A tryptophan on one of the target's strands is the most distinctive residue of this site, amid polar and charged neighbours. The target is a TonB-dependent receptor from Chromatiaceae, possibly just one domain of it, and the binder is an antibody Fv. All structures and binding effects here are computed, not measured, and may be mistaken.

Target sequence: MNTSTLIRIAAALLLAATLSNTQAASALQELAAADASFKYSAERDLWVQISAYDREGAPADLRTVEILEALNADGNETRVLERGLTDATGSFERKVRVPAATKQLTVRVGVLGITNTVTMNLDAGGTLTHTFE

Starting antibody: VH: DVQLQESGPSLVKPSQTLSLTCSVTGDSITSYFWSWIRKFPGNRLEYMGFVTTDDDTFYNPSLKSRISITRDTSKNQYYLDLNSVTTEDTATYYCANRTGVYWGQGTLVTVSA VL: DIVLTQSPATLSVTPGNSVSLSCRASQSIGSHLHWYQQKSHESPRLLIKYANRLQSGIPSRFSGSGSGTDFTLSINSVETEDFGMYFCQQSINVLRTFGGGTKLEIK

The two are predicted to dock like this:
């Protein structure tokens, strides 16, 4: 998270304090859009490759995949960076933009009966690969 | 069941663009990510690249300036364009889904003057 | 690029005997290794995914093992339909790479 993003958030909060609830929501929405623009300049691309199999070893077709960023040190609060579904072969791949300083991501798959969550350290390679089984 | 069929020219002259089509039946191309893979004389396989359901692409760095992979969901087809070919691009070209479960039969493309 | 080295280049076997084919990766790829069969004039056919998962429709005489850098495809009691080329392929990188292949031929 960069300093320009924090400054813009603070400005939005100050503006919201002088506006009605509807105007505050709109102002925060506009600053969220501007924040996304600043994040683009301080972000990097990451290829995420996920494969999933159910307990019987069959491809996990049309199951949710969520890519999560931890909001606190314990990882108990998360933000969803990307969400989607596996295909008929159990695969999910996305190019995800993350803050350049991001060191870990958590991936969760909607498959019961297996370990369905993993937290992985990001390396310099630009790819995050995991198979749920 | 999902089936893939490559089509395009079997002979291309050097410096031209090699253009191939993969036609998909049995499911929508929006259901998978789609790849091009080629097999050179001597049985060496090379992964060329793929396209996602969001039209993001990845290309083998050895081909990055020359390769383009695109889709047309209304025709249920995806395409390979390889620019500025040389005789070293002579190979059998395969379309396949990203995980390698479904493959076309392959089409031999010869690059010759 | 991750280099996959397959050995032997050619393996001659009498039908009914068992064989093992080797694939070695230039760096650890965990279990992200897949095996394909390609017979003459056919496209590749996925046999084993993620080192040891048998693909649907593949006979149980095929099996895979290994992790890290050393992987093995085993064929128990080779049948005449099994002759052809065998390739390994890694998927830990977005850029897939293939081994150079092992030709399985009749002795």
């Amino acid at each position: 998270m960069n300093t320009s993003t924090l400054i813009r958030i603070a400005a939005a909060l100050l503006l919201a304090a002088t506006l009605s609830n509807t105007q505050a929501a709109s102002a925060l929405q506009e600053l969220a859009a501007a924040d996304a623009s600043f994040k683009y300049s301080a972000e990097r691309d990451l290829w995420v490759q996920i494969s999933a199999y159910d307990r019987e070893g069959a491809p996990a077709d049309l199951r949710t995949v969520e890519i999560l960023e931890a909001l606190n040190a314990d990882g108990n609060e998360t933000r969803v960076l990307e969400r989607g579904l596996t295909d008929a072969t159990g695969s999910f791949e996305r190019k995800v933009r993350v803050p350049a300083a991001t060191k870990q991501l958590t991936v969760r798959v909607g498959v019961l009966g297996i370990t369905n969550t993993v937290t992985m350290n990001l390396d310099a390679g630009g790819t995050l690969t995991h198979t749920f089984e | 069941d999902v089936q893939l069929q490559e089509s395009g020219p079997s002979l291309v002259k050097p410096s031209q663009t090699l253009s191939l089509t993969c036609s998909v039946t049995g499911d929508s191309i929006t259901s998978y990510f789609w790849s091009w893979i080629r097999k050179f004389p001597g049985n060496r396989l090379e992964y060329m690249g793929f396209v996602t359901t969001d039209d993001d692409t990845f290309y083998n760095p050895s081909l990055k300036s020359r390769i383009s992979i695109t889709r047309d969901t209304s025709k249920n087809q995806y395409y390979l364009d390889l620019n500025s070919v040389t005789t070293e691009d002579t190979a059998t070209y395969y379309c396949a889904n990203r995980t390698g479960v479904y493959w076309g039969q392959g089409t031999l493309v010869t690059v010759s003057a | 690029d991750i280099v996959l080295t397959q050995s032997p280049a050619t393996l001659s076997v009498t039908p009914g005997n068992s064989v093992s084919l080797s694939c070695r990766a230039s760096q650890s790829i965990g279990s992200h290794l897949h095996w394909y069969q390609q017979k003459s004039h056919e496209s590749p056919r996925l046999l084993i995914k993620y080192a040891n998962r048998l693909q649907s429709g593949i006979p149980s005489r095929f099996s895979g093992s290994g992790s890290g850098t050393d992987f093995t495809l085993s064929i128990n009691s080779v049948e005449t339909e099994d002759f052809g080329m065998y390739f390994c392929q890694q998927s830990i990188n977005v850029l897939r790479t293939f081994g150079g292949g092992t030709k399985l031929e009749i002795k």

Residues are numbered sequentially along each chain, not by an antibody scheme. Each mutant is made from and compared with the baseline, the best design up to that point.

What does tryptophan in place of light-chain Arg96 do? Predicted stability stays about the same, so the baseline stands. The arginine, in CDR-L3, hydrogen-bonds to the target's Gln49, while tryptophan finds no lasting partner. A heavy-chain salt bridge to the target's Arg94 also goes, and the contacts do not explain why these losses cost so little.

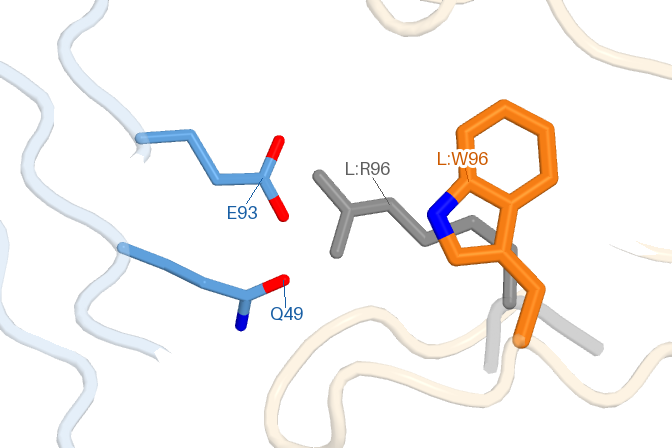
Tryptophan (orange) in place of light-chain Arg96 (gray), with the target's Gln49 and Glu93 (blue). In every panel, a dashed line is a polar contact in that particular model; the text goes by what most predictions agree on, which may be fewer bonds.

How about leucine in place of heavy-chain Phe50, with serine in place of heavy-chain Thr53? The pair is predicted to destabilize the complex greatly and is dropped. No reliable binding arrangement emerges. Within CDR-H2, Phe50 rests against the target's Trp47 and Glu93, whereas Thr53 has no steady contact. Losing the ring is the likelier cause, though neither change is tested alone.

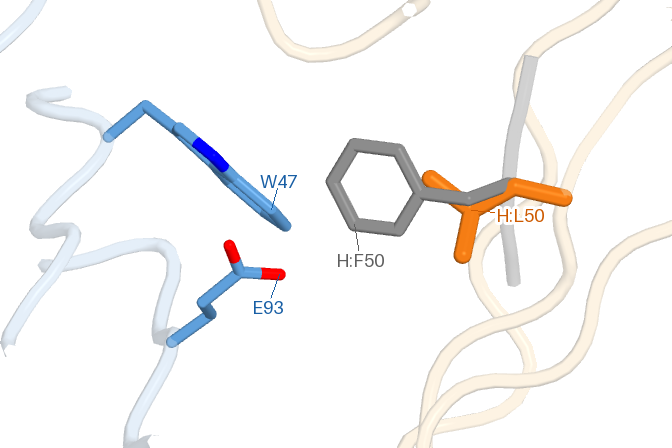
Leucine in place of heavy-chain Phe50, with the target's Trp47 and Glu93.

What follows from asparagine in place of heavy-chain Phe33, plus methionine in place of light-chain Arg96? This mutant is predicted to stabilize the complex and becomes the baseline. In CDR-H1, a ring lying against the target's Glu93 gives way to an amide that hydrogen-bonds to that residue's backbone. Methionine gives up the bond to the target's Gln49. A small polar group plausibly suits the exposed strand backbone, but the credit belongs to the pair.

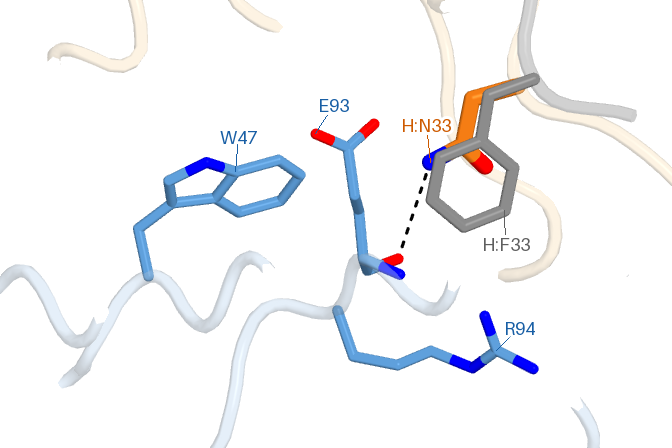
Asparagine in place of heavy-chain Phe33, with the target's Trp47, Glu93 and Arg94.

What happens with phenylalanine in place of heavy-chain Thr53? The prediction hardly moves, and threonine stays. Threonine only grazes the target's Arg94, while the ring settles against both Arg94 and Phe92. Heavy-chain Asp56 loses its salt bridge to the target's Lys95, perhaps cancelling the gain.

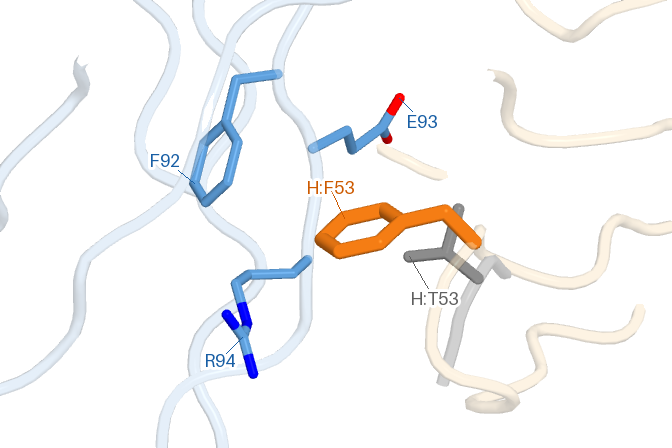
Phenylalanine in place of heavy-chain Thr53, with the target's Phe92, Glu93 and Arg94.

How does isoleucine fare in place of light-chain Lys49? It is predicted to destabilize the complex severely and is set aside. This framework lysine merely brushes the target's Tyr53, yet the mutant has no dependable docked structure. So faint a contact cannot explain the drop, though a branched, nonpolar side chain may fit poorly here.

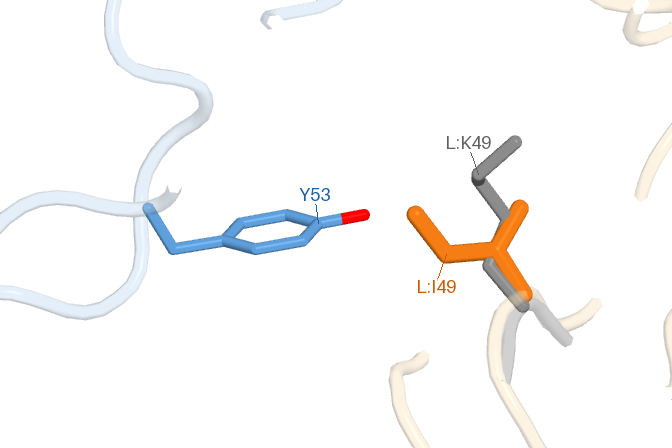
Isoleucine in place of light-chain Lys49, laid onto the earlier design's pose, with the target's Tyr53.

What about proline in place of heavy-chain Arg98, together with aspartate in place of light-chain Asn93? A large destabilization is predicted, and neither change is kept. The antibody's placement becomes uncertain. Arg98, in CDR-H3, forms a salt bridge with the target's Glu93 and a hydrogen bond with its Gln49, which Asn93 in CDR-L3 scarcely reaches. Proline removes the charge and constrains the loop, making it the likelier culprit, but the added acid may contribute.

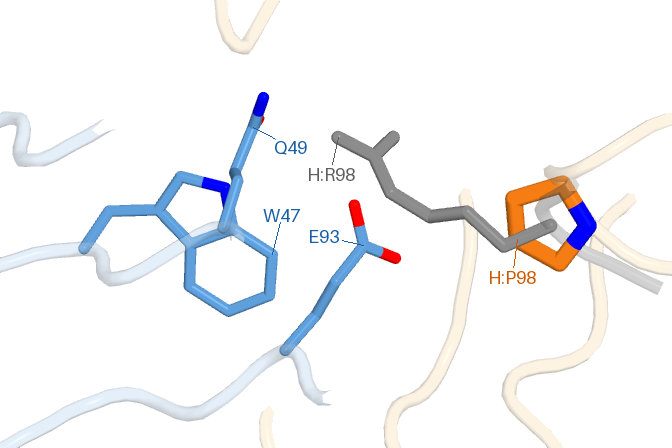
Proline in place of heavy-chain Arg98, laid onto the earlier design's pose, with the target's Trp47, Gln49 and Glu93.

What comes of arginine in place of light-chain Lys49? It is predicted to stabilize the complex, and the baseline takes it on. Where lysine just skims the target's Tyr53, arginine hydrogen-bonds to the backbone of its Thr89. The charge is the same, so longer reach and a broader hydrogen-bonding tip probably matter.

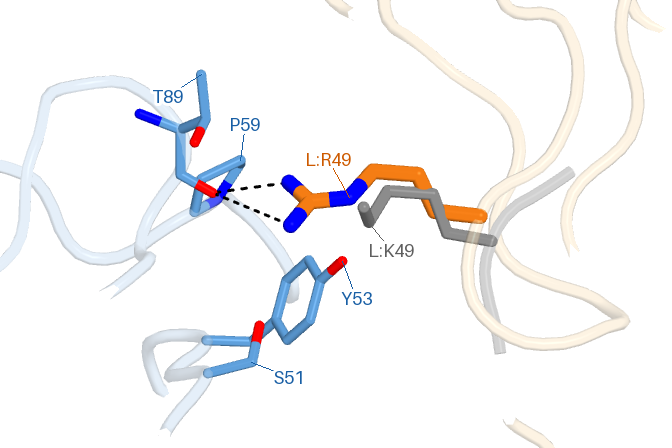
Arginine in place of light-chain Lys49, with the target's Ser51, Tyr53, Pro59 and Thr89.

What is the effect of glutamine in place of heavy-chain Asn33, with tyrosine in place of heavy-chain Phe50? Together they are predicted to destabilize the complex sharply and are discarded. The longer glutamine lies against the target's Glu93 but loses asparagine's backbone bond. Tyrosine keeps the contact with the target's Trp47 and adds a hydrogen bond to Glu93, while heavy-chain contacts with the target's Lys95 disappear. Two larger side chains may crowd this spot, though their effects cannot be separated.

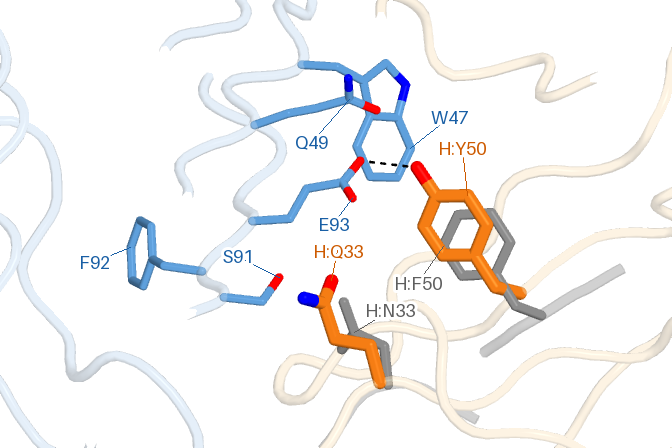
Glutamine in place of heavy-chain Asn33 and tyrosine in place of heavy-chain Phe50, with the target's Trp47, Gln49, Ser91, Phe92 and Glu93.

How does phenylalanine do in place of heavy-chain Tyr32? Modelled stability is essentially level, and tyrosine remains. Either ring in this CDR-H1 position sits against the target's Asp87 and Ala88, so the hydroxyl appears dispensable.

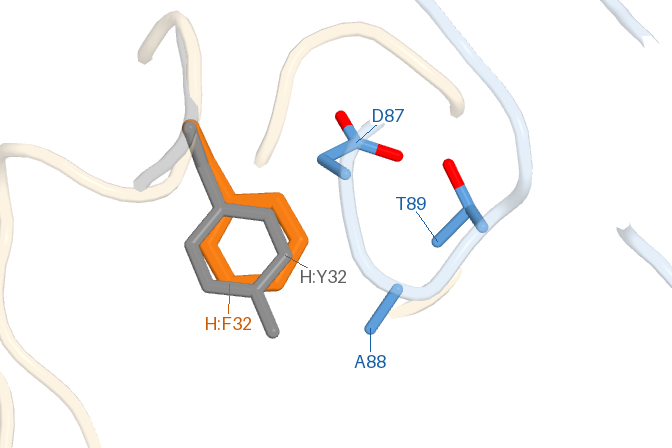
Phenylalanine in place of heavy-chain Tyr32, with the target's Asp87, Ala88 and Thr89.

And arginine in place of light-chain Met96? This return to the starting residue is predicted to stabilize the complex and is carried forward. Methionine has no stable contact, whereas arginine restores the hydrogen bond to the target's Gln49. Light-chain Ile92 also gains backbone bonds to the target's Gln49 and Thr129, although heavy-chain Arg98 lets go of Gln49. Since tryptophan matched arginine earlier, the benefit may depend on the surrounding residues.

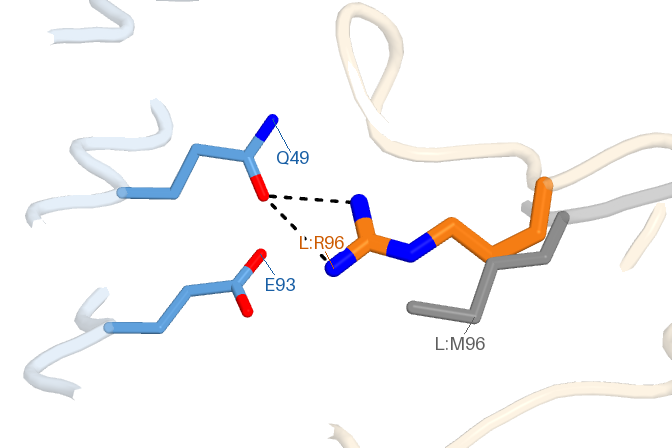
Arginine in place of light-chain Met96, with the target's Gln49 and Glu93.

What does asparagine in place of heavy-chain Thr99 bring? The mutant is predicted to destabilize the complex, so threonine is retained. This CDR-H3 threonine both hydrogen-bonds to the target's Thr89 and nestles against it. Asparagine keeps the bond and adds another to the target's Ser91, but loses the close fit, which seems to be worth more.

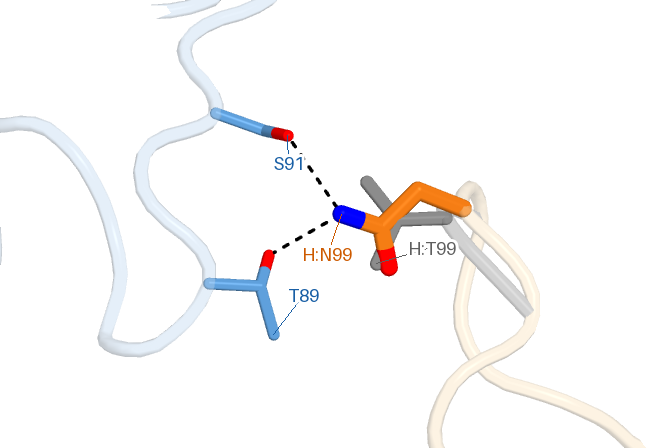
Asparagine in place of heavy-chain Thr99, with the target's Thr89 and Ser91.

Where does arginine in place of heavy-chain Tyr32 lead? The complex is predicted to be destabilized, and the baseline holds. The ring's packing on the target's Asp87 and Ala88 fades to glancing contact, and no salt bridge forms with Asp87. Since phenylalanine is tolerated, a flat aromatic face is probably what counts.

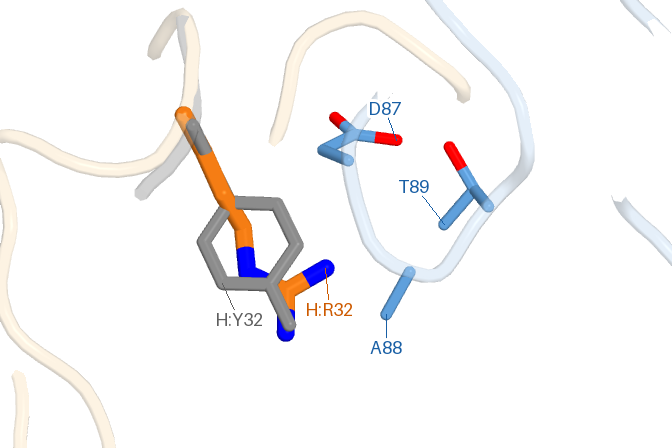
Arginine in place of heavy-chain Tyr32, with the target's Asp87, Ala88 and Thr89.

What if lysine goes in place of light-chain Arg49? The reversal is predicted to destabilize the complex and is not adopted. In this baseline, arginine hydrogen-bonds to the target's Tyr53 and the backbone of its Thr89. Lysine only brushes those residues and the target's Pro59, again suggesting that charge alone is not enough.

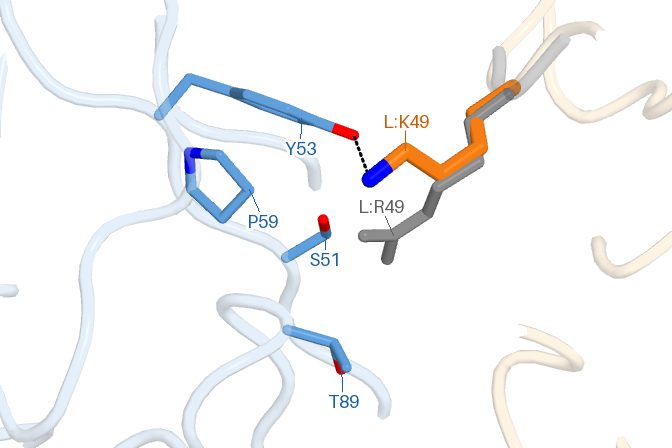
Lysine in place of light-chain Arg49, with the target's Ser51, Tyr53, Pro59 and Thr89.

How does tyrosine compare in place of light-chain Arg49? It is predicted to destabilize the complex, leaving arginine in position. The ring leans on the target's Tyr53 but makes neither of arginine's hydrogen bonds, and neighbouring light-chain Tyr50 loses its bond to the target's Ser51. Aromatic packing apparently cannot replace these polar links.

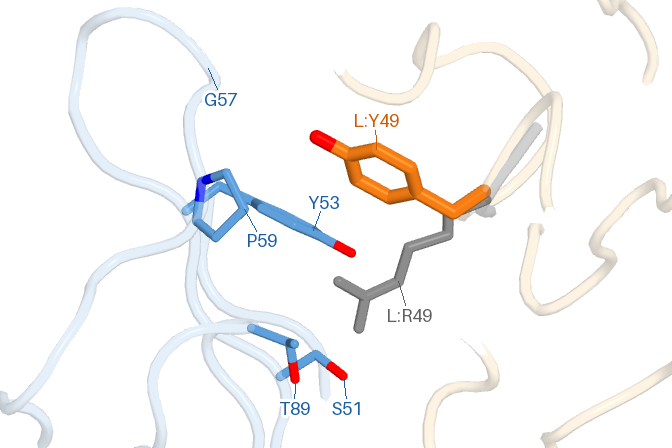
Tyrosine in place of light-chain Arg49, with the target's Ser51, Tyr53, Gly57, Pro59 and Thr89.

What results from proline in place of light-chain Val94? No clear shift in stability is predicted, and valine stays. Both residues fit against the target's Trp47 and Thr127, so a compact nonpolar group seems sufficient at this point in CDR-L3.

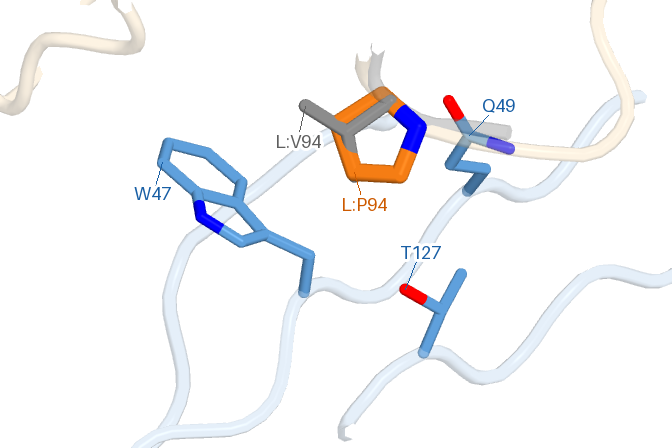
Proline in place of light-chain Val94, with the target's Trp47, Gln49 and Thr127.

What about tyrosine in place of light-chain Ser91? The computed complex is about as stable as before, and serine is kept. This CDR-L3 position bonds to the target's Gln49 through the backbone, and that link survives the swap. Light-chain Arg49 and Tyr50 lose hydrogen bonds to the target's Thr89 and Ser51 but gain packing on its Tyr53 and Thr131, perhaps an even trade.

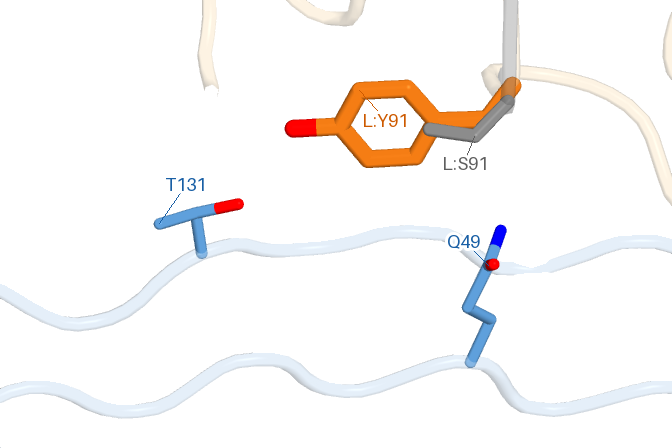
Tyrosine in place of light-chain Ser91, with the target's Gln49 and Thr131.

The best design overall has asparagine in place of heavy-chain Phe33 and arginine in place of light-chain Lys49, with light-chain Arg96 restored. It is predicted to form a far more stable complex than the starting antibody, with a confidently modelled interface.

Final antibody: VH: DVQLQESGPSLVKPSQTLSLTCSVTGDSITSYNWSWIRKFPGNRLEYMGFVTTDDDTFYNPSLKSRISITRDTSKNQYYLDLNSVTTEDTATYYCANRTGVYWGQGTLVTVSA VL: DIVLTQSPATLSVTPGNSVSLSCRASQSIGSHLHWYQQKSHESPRLLIRYANRLQSGIPSRFSGSGSGTDFTLSINSVETEDFGMYFCQQSINVLRTFGGGTKLEIK

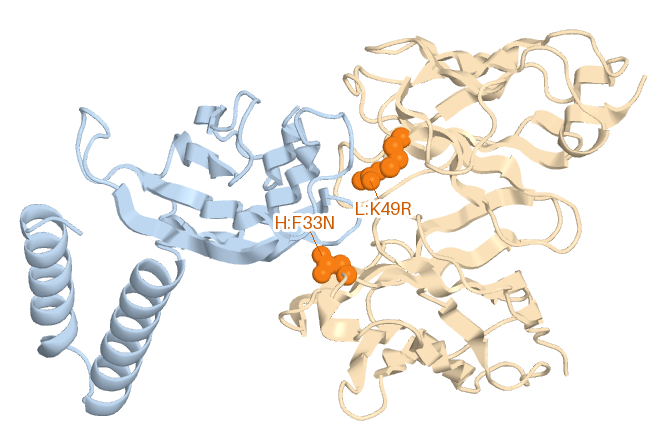
The whole final complex, with the target pale blue, the antibody pale orange and side chains that differ from the start as orange spheres.

What does this target want from a binder? The predictions favor nonpolar cover for its Trp47, from heavy-chain Phe50 and Phe58 and a compact residue at light-chain position 94. At its Glu93, they favor heavy-chain Arg98 for the charge and the short heavy-chain Asn33 for the backbone. Its Gln49 takes hydrogen bonds from light-chain Arg96 and the CDR-L3 backbone. Around its Asp87, Ala88 and Thr89, the preference is for an aromatic ring at heavy-chain position 32, a snug heavy-chain Thr99, and light-chain Arg49, which also reaches the target's Tyr53.

The predictions argue against isoleucine, lysine or tyrosine at light-chain position 49, and against trading close packing for a nearby charge or an extra hydrogen bond. Replacing heavy-chain Phe50 or Arg98 also looks risky, though both were changed only in paired mutants.